# A minibinder against a Paracoccaceae thermonuclease family protein

The binder covered the C-terminal end of the target, where a long loop rich in proline and glycine led into a short helix. The target was a thermonuclease family protein from Paracoccaceae, possibly a single domain of it. All structures and outcomes here were computed, so every effect on binding is a prediction.

Target sequence: MRRVWQSRALASLLGVYLVAGCVPSTDGITASPSPAEGNGCRVTYIADGDTVHMACSGAGEVKARLLGYDTPEVHSPGCGAELAAGRQATAILRQIIQSGPITDARFQGLDRYGRSLVRLEVGGRDVARQMISTGYAVPYSGGASPIWCRML

Starting binder: MILTREEAKKKLKEYLEKYKEKFKKEGVEVIFNEDDNIMLILKRKIGNKTVVIAYRAYLLDAEKDEYKIITYMMVNGKVQPLSSPFEI

A model of the two together, with the target as the first chain:
């Protein structure tokens, strides 16, 4: 009866990338209530490339810092290139969030600014990994943010 | 390879020192940030493209003082897929 669990090794990591190809399905078709919702949560506003507002059952609306990646700033950019790249990252996050339902939202506490720290999955895919693969985000685990104006 | 914060800074400093004359000769803009965000940025124009290689001390565990050096490659402001050609 536990033999089903042995097949997890076959689905590890490699299957995630292969499924990330543009697979057309009825679940991927935009419907009013499905995209950006799921797991008891809804994205209500996209503030920038790594920050959203979410409303979850029993918790009200929170400002959420999406874990695992960093994007250029749009509210306090250090330069015009950072603002332009940040606007692109914001648009891409919107596309990802609207591409399917929220399939996992893991809350990992608050930061010093009172934002909820959230690891998010949309359409069965990790949002941080999706954002990084687009070229408009870098891996981020906490600490100081990358110096975007120097890299751009 | 897991490094302390100071070991990561030293490794980037040594890499920069080893190649700084080559970078100057090839017109590479070098930015080395040694404060809270330890990062070595190498920027140049190749034809009509701006190419950036950035090495960053990536935090793994703050309480254990554990970092690793990760690499970004960017072309015209867009991060590229990079398996490992510029690891140090």
């Amino acid at each position: 009866m536990r033999r089903v669990w042995q097949s997890r090794a076959l689905a590890s990591l490699l299957g995630v990338y292969l499924v990330a190809g543009c697979v057309p399905s009825t679940d991927g078709i935009t419907a009013s209530p499905s995209p950006a919702e799921g797991n008891g949560c809804r994205v209500t506003y996209i503030a920038d490339g790594d920050t959203v507002h979410m409303a979850c059952s029993g918790a009200g609306e929170v400002k959420a810092r999406l874990l695992g990646y960093d994007t250029p700033e749009v509210h306090s950019p250090g330069c015009g290139a950072e603002l332009a790249a940040g606007r692109q990252a914001t648009a891409i996050l919107r596309q990802i969030i609207q591409s399917g339902p929220i399939t996992d939202a893991r809350f990992q506490g608050l930061d010093r600014y009172g934002r909820s720290l959230v690891r998010l999955e949309v359409g069965g895919r990790d949002v941080a990994r999706q954002m990084i693969s687009t070229g408009y985000a870098v891996p981020y685990s906490g600490g100081a943010s990358p110096i975007w104006c120097r890299m751009l | 390879m897991i490094l302390t914060r100071e070991e990561a800074k030293k490794k980037l400093k040594e890499y920069l020192e080893k190649y700084k004359e080559k970078f100057k000769k090839e017109g590479v803009e070098v930015i080395f940030n040694e404060d809270d965000n330890i990062m070595l940025i190498l920027k140049r124009k190749i034809g009509n493209k701006t190419v950036v290689i950035a090495y960053r001390a990536y935090l793994l565990d703050a309480e254990k003082d554990e970092y690793k050096i990760i690499t970004y490659m960017m072309v015209n402001g867009k991060v590229q897929p990079l398996s490992s050609p510029f690891e140090i």

The 88-residue binder faced this surface with four strands and their connecting loops. Each variant was made by mutating the current lead, initially the starting binder, and was ranked against it.

## The rim of the site

Leu59Gln changed a residue in strand 3 whose backbone hydrogen-bonded to target Ser141. The variant ranked worse. The backbone bond survived and binder Tyr58 gained hydrogen bonds to Ser141, so the contacts did not explain the decline.

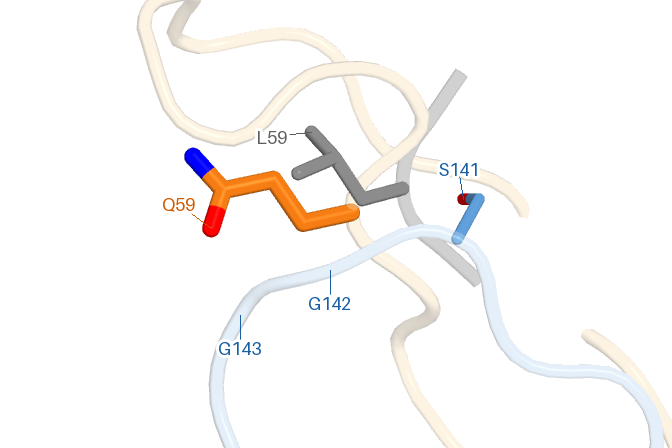
Leu59Gln near target Ser141, Gly142 and Gly143, with the old side chain in gray, the new one in orange and the target's residues in blue. Throughout, dashed lines are the polar contacts of just the one model drawn; the discussion ignores those that don't recur across predictions.

In strand 1, Ile31Asp replaced a side chain that lay against target Arg150. This variant ranked better and became the current lead. Aspartate kept the contact and added a salt bridge, probably suiting the positively charged arginine better than a hydrocarbon had. Elsewhere, binder Ile70 reached target Pro139, and binder Arg56 traded its hydrogen bond to the target's Ala144 backbone for one to Pro139.

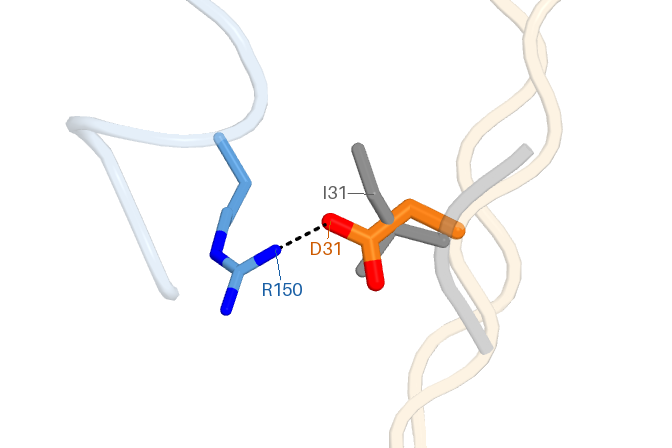
Ile31Asp beside target Arg150.

Lys78Met altered a binder loop residue resting on target Tyr136. The result ranked worse. Methionine still touched Tyr136, though binder Ile70 lost target Pro139. An uncharged side chain may have suited this loop less well, but the cause was unclear.

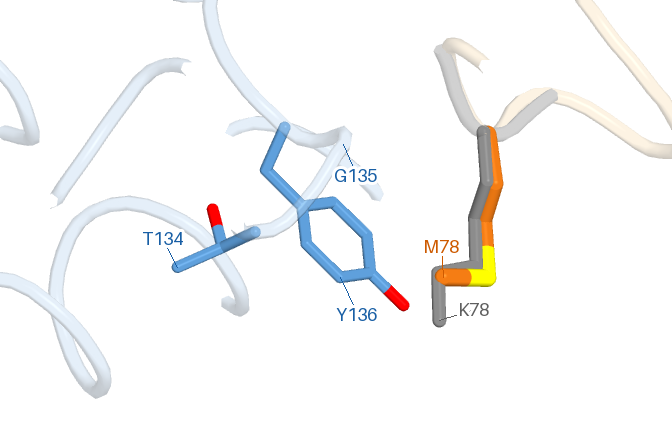
Lys78Met with target Thr134, Gly135 and Tyr136.

## The Met151 patch and the adjoining loop

Val52Asn put an amide in strand 3, where valine had touched target Met151. The ranking was about the same, and the lead was kept. Asparagine hydrogen-bonded to the Met151 backbone, while binder Lys43 lost its bond to the backbone of target Leu152. Gains and losses may have cancelled.

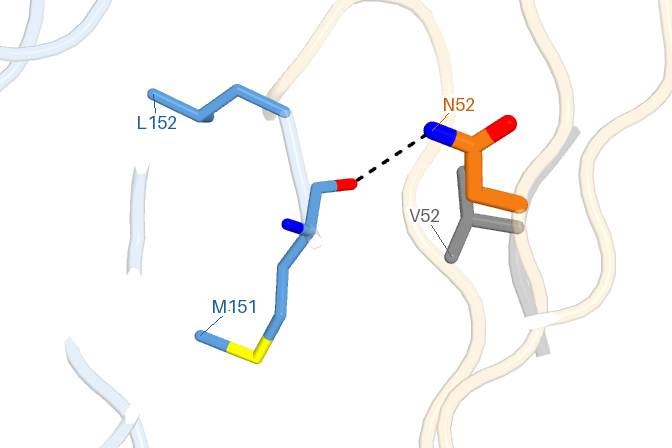
Val52Asn next to target Met151 and Leu152.

Ile41Gln and Leu59Asn were tried together. Binder Ile41, in strand 2, had packed against target Arg150 and Met151, and Leu59 had made the backbone bond to Ser141. The pair ranked far worse, and no binding mode could be modeled with confidence. Losing nonpolar cover for Met151 was a plausible cause, although either mutation could have contributed.

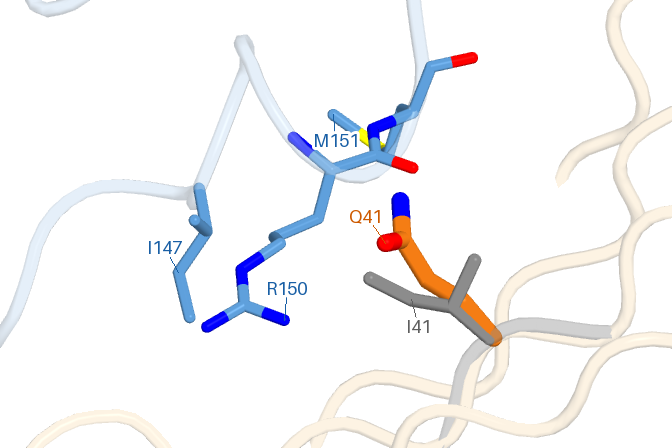
Ile41Gln, laid onto the earlier design's pose, with target Ile147, Arg150 and Met151.

Ile70Glu introduced a charge into strand 4, where isoleucine had leaned on target Pro139. It ranked worse than the lead. Glutamate still reached the proline, but binder Tyr72 lost contact with target Met151. A proline ring offers a carboxylate no hydrogen-bond donor, which probably made it a poor partner.

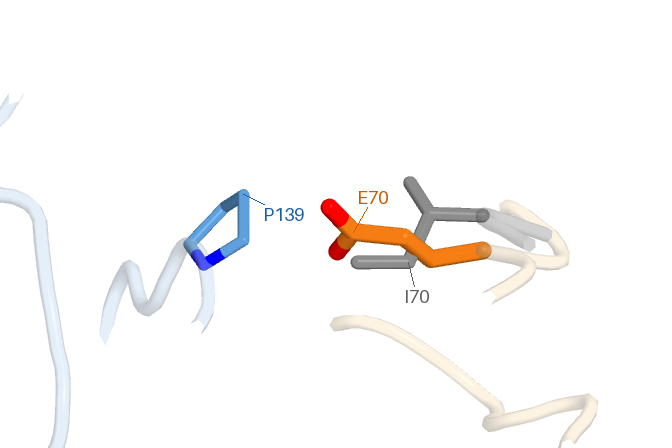
Ile70Glu beside target Pro139.

Asp36Gly was combined with Arg56Pro. Binder Asp36 had only grazed target Ala144 from a loop, whereas Arg56, in strand 3, had bonded to the Pro139 backbone and lain against Pro146. This combination ranked far worse. The binder shifted, with Gly36 still brushing Ala144 and Pro56 making no consistent target contact. Proline lacks a backbone NH and may have distorted the strand, though its effect was not separated from the glycine's.

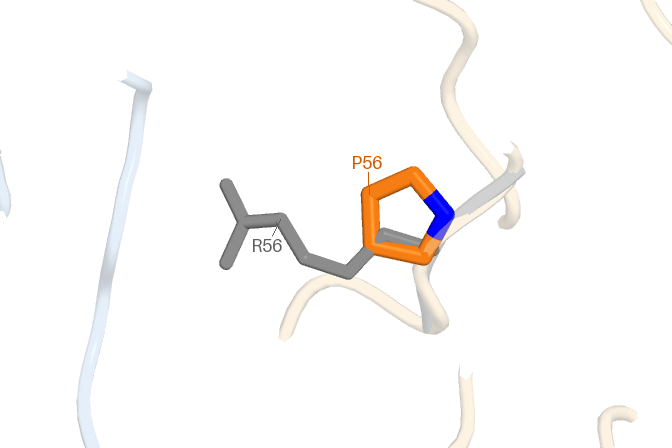
Arg56Pro, with the old binder laid onto the new pose and no target residue close enough to be drawn.

Tyr58Ile and Val79Leu arrived in one variant. Binder Tyr58, in strand 3, had spanned target Pro139, Tyr140 and Ser141, while Val79, in a loop, had touched Gly135 and shared a backbone hydrogen bond with it. The variant ranked worse. In a shifted pose, Leu79 kept those contacts and added target Val138, but Ile58 reached only Tyr140. Losing the broad aromatic ring may have outweighed the leucine's gain.

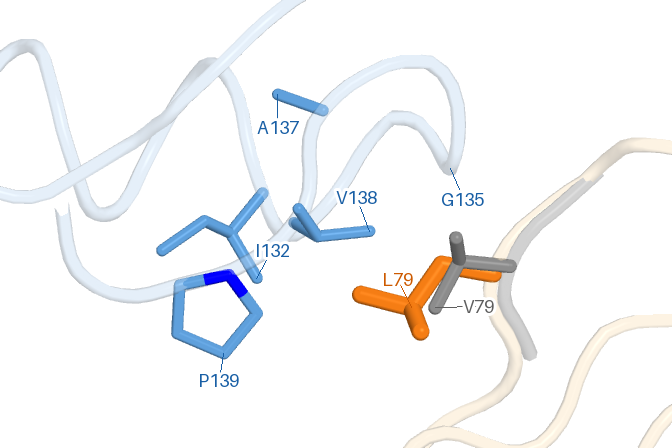
Val79Leu among target Gly135, Ala137, Val138 and Pro139.

Met74Ser shortened a strand 4 side chain that had packed against target Met151. It ranked far worse. Serine hydrogen-bonded to the Met151 backbone, but the binder moved, and its Asn33, Asn37 and Met39 all lost target Ile147. A small polar group apparently could not replace methionine's nonpolar packing.

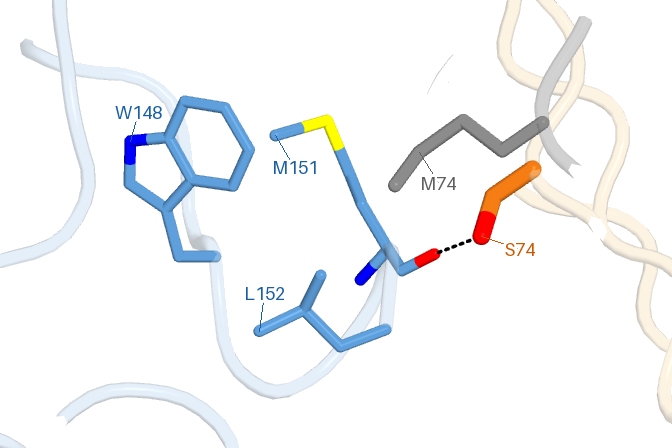
Met74Ser with target Trp148, Met151 and Leu152.

## The central strands

Leu60Gly removed a strand 3 side chain that had no consistent contact with the target. The variant ranked far worse. Glycine made no lasting contact either, yet the pose changed, parting binder Ile41 from target Met151 and binder Ile70 from Pro139. The effect was probably indirect: flexible glycine may have loosened the strand carrying Tyr58 and Leu59.

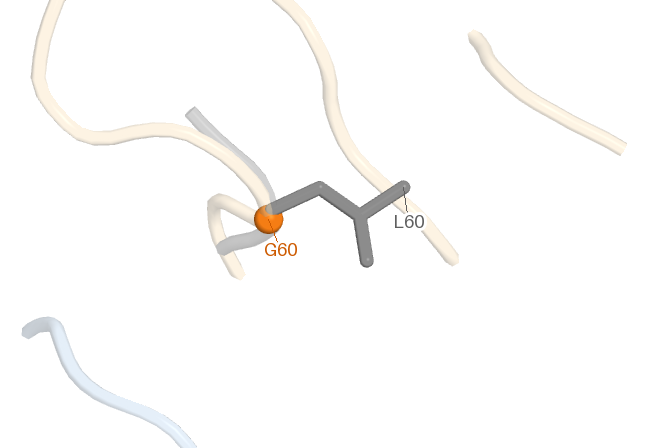
Leu60Gly, with the old binder laid onto the new pose and no target residue near enough to be drawn.

Ile41Asp and Tyr58Ala changed the binder's contacts with target Arg150 and Met151 and with the Pro139 to Ser141 stretch, respectively. Together they ranked far worse, leaving no reliable model of the complex. A charge beside Met151 and the loss of the tyrosine ring could each have been responsible.

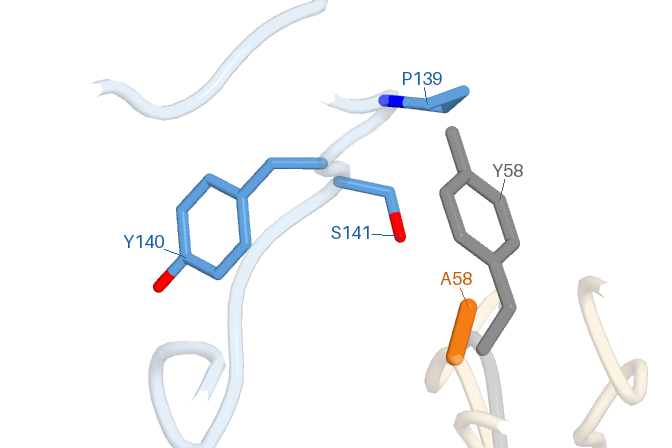
Tyr58Ala, laid onto the earlier design's pose, with target Pro139, Tyr140 and Ser141.

Met74Trp enlarged the strand 4 residue that rested on target Met151. This ranked far worse, and the binder could not be placed with confidence. The rigid indole was probably too bulky. Taken with the serine variant, it suggested that the position needed a nonpolar side chain of moderate size.

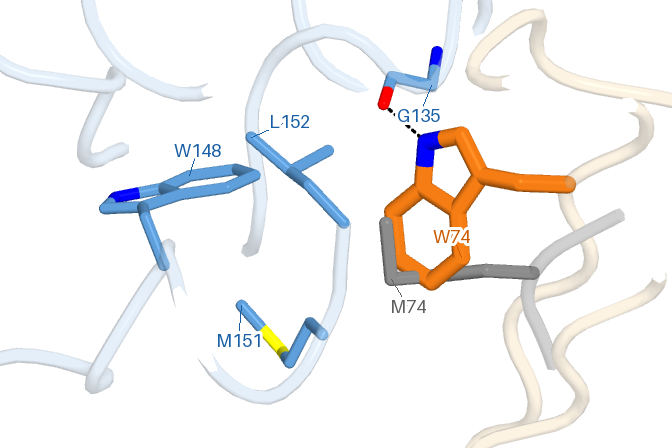
Met74Trp among target Gly135, Trp148, Met151 and Leu152.

Asn37Glu was paired with Tyr58Leu. Binder Asn37, in a loop, had touched target Ala144 and Ile147 and bonded to the Ser145 backbone, while Tyr58 had covered Pro139 to Ser141. The variant ranked worse. The binder repositioned, with Glu37 only skimming Ala144, Ser145 and Arg150, and Leu58 touching just Tyr140. Glutamate cannot donate a hydrogen bond as asparagine can, and leucine covered less of the loop, so both may have mattered.

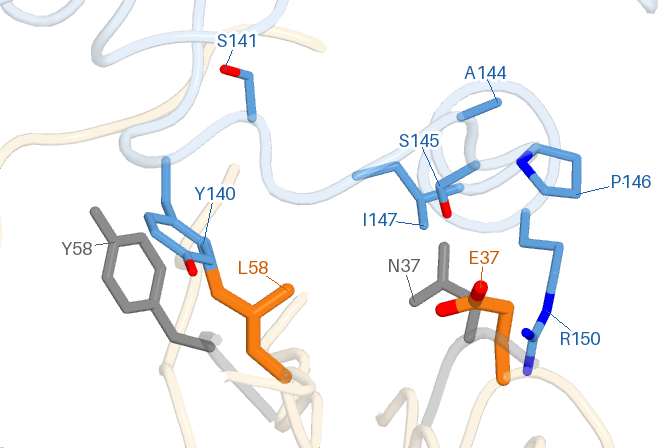
Asn37Glu and Tyr58Leu with target Tyr140, Ser141, Ala144, Ser145, Ile147 and Arg150.

## Arg150 and the proline-rich loop

Asp31Glu lengthened the binder side chain that formed the salt bridge with target Arg150. The two designs ranked about level, and aspartate stayed in the lead. Glutamate preserved both the packing and the bridge, suggesting that charge mattered more than length.

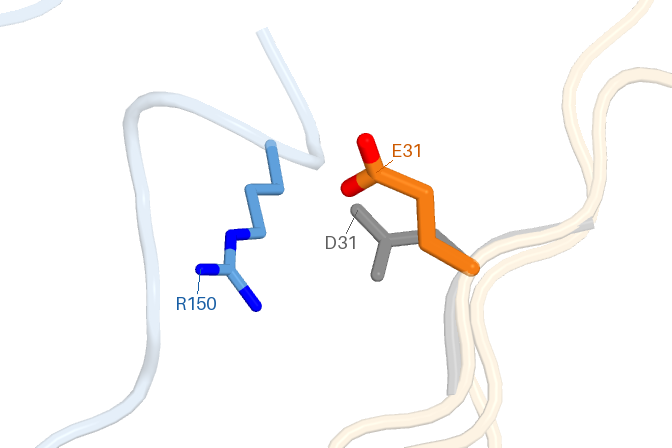
Asp31Glu facing target Arg150.

Asp36Thr and Tyr58Arg replaced the binder's light contact with target Ala144 and its ring over Pro139 to Ser141. They ranked far worse, with no trustworthy pose. Arginine may have been a poor substitute for a flat, uncharged ring, but a role for the threonine could not be excluded.

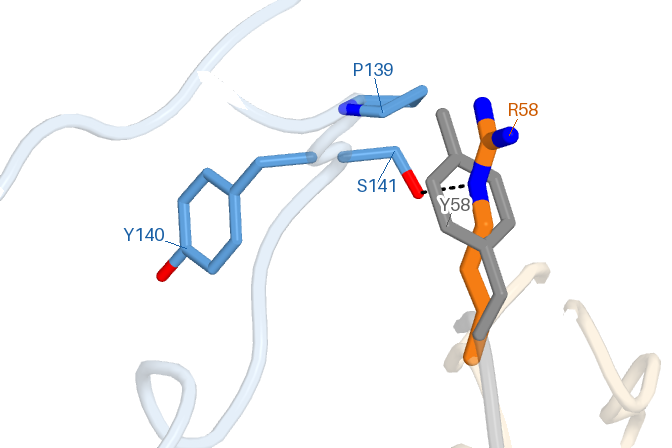
Tyr58Arg near target Pro139, Tyr140 and Ser141.

Met39Gln and Ile41Arg both fell in strand 2. Binder Met39 had contacted target Pro146, Ile147 and Met151, and Ile41 had contacted Arg150 and Met151. This variant ranked far worse, and its placement on the target was uncertain. The pair likely made a nonpolar patch too polar, while also bringing a positive charge near Arg150.

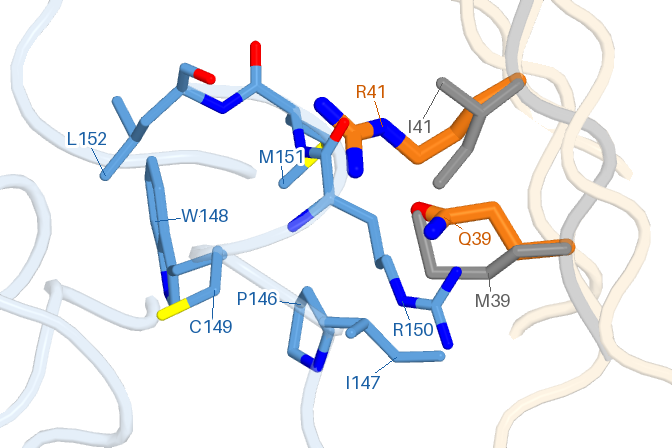
Met39Gln and Ile41Arg, laid onto the earlier design's pose, with target Pro146, Ile147, Arg150 and Met151.

Val52Ala and Arg56Tyr both lay in strand 3. Binder Val52 had touched target Met151, while Arg56 had bonded to the Pro139 backbone and rested on Pro146. The pair ranked better and was carried forward. Ala52 still touched Met151, now joined by binder Ala54. Tyr56 lay against Pro146 and hydrogen-bonded to the target's Ala144 backbone. Binder Tyr72 gained packing and a backbone-directed hydrogen bond at Pro139 as Ile70 lost contact there. An aromatic ring plausibly suited the proline-rich surface, but neither mutation was tested alone.

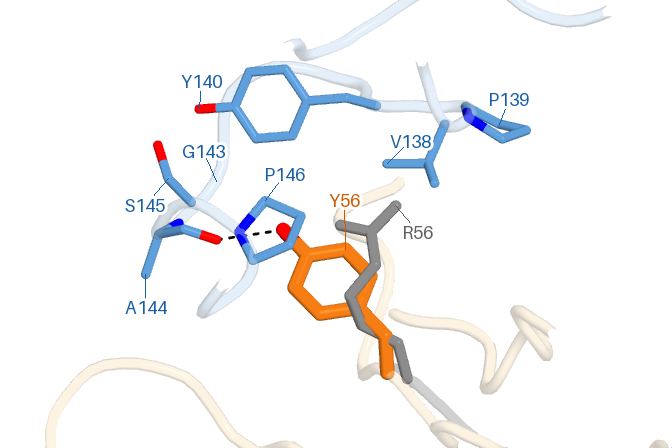
Arg56Tyr beside target Pro139, Ala144, Ser145 and Pro146.

## The resulting interface

The best design carried Ile31Asp, Val52Ala and Arg56Tyr. It ranked far better than the starting binder, and its interface was predicted with confidence.

Final binder: MILTREEAKKKLKEYLEKYKEKFKKEGVEVDFNEDDNIMLILKRKIGNKTVAIAYYAYLLDAEKDEYKIITYMMVNGKVQPLSSPFEI

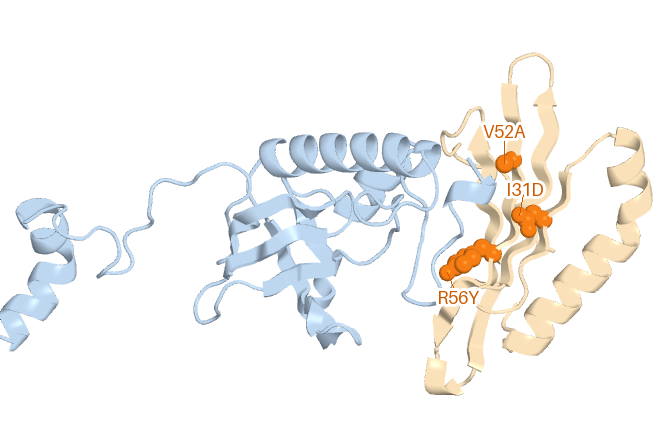
The whole final complex, with the target in pale blue, the binder in pale orange and the side chains that differ from the start as orange spheres.

## What the target wanted from a binder

The predictions favored nonpolar cover for target Met151, supplied chiefly by binder Met39, Ile41, Tyr72 and Met74. Position 74 did better with methionine than with a much smaller or larger residue, whereas position 52 was more tolerant. Target Arg150 was well served by either aspartate or glutamate at binder position 31.

Along the target's Pro139 to Pro146 loop, the favored design placed tyrosines at binder positions 56, 58 and 72. Every replacement of Tyr58 ranked lower, although each came with another mutation. Hydrogen bonds from binder Asn37, Lys43, Leu59 and Val79 completed the interface, mostly with the target's backbone.

The predictions argued against polar or charged residues at binder positions 39 and 41, judged only from paired mutations, and against an acid at 70. They also favored keeping Leu59 and Lys78, and avoiding glycine or proline in strand 3, even at a position facing no target residue.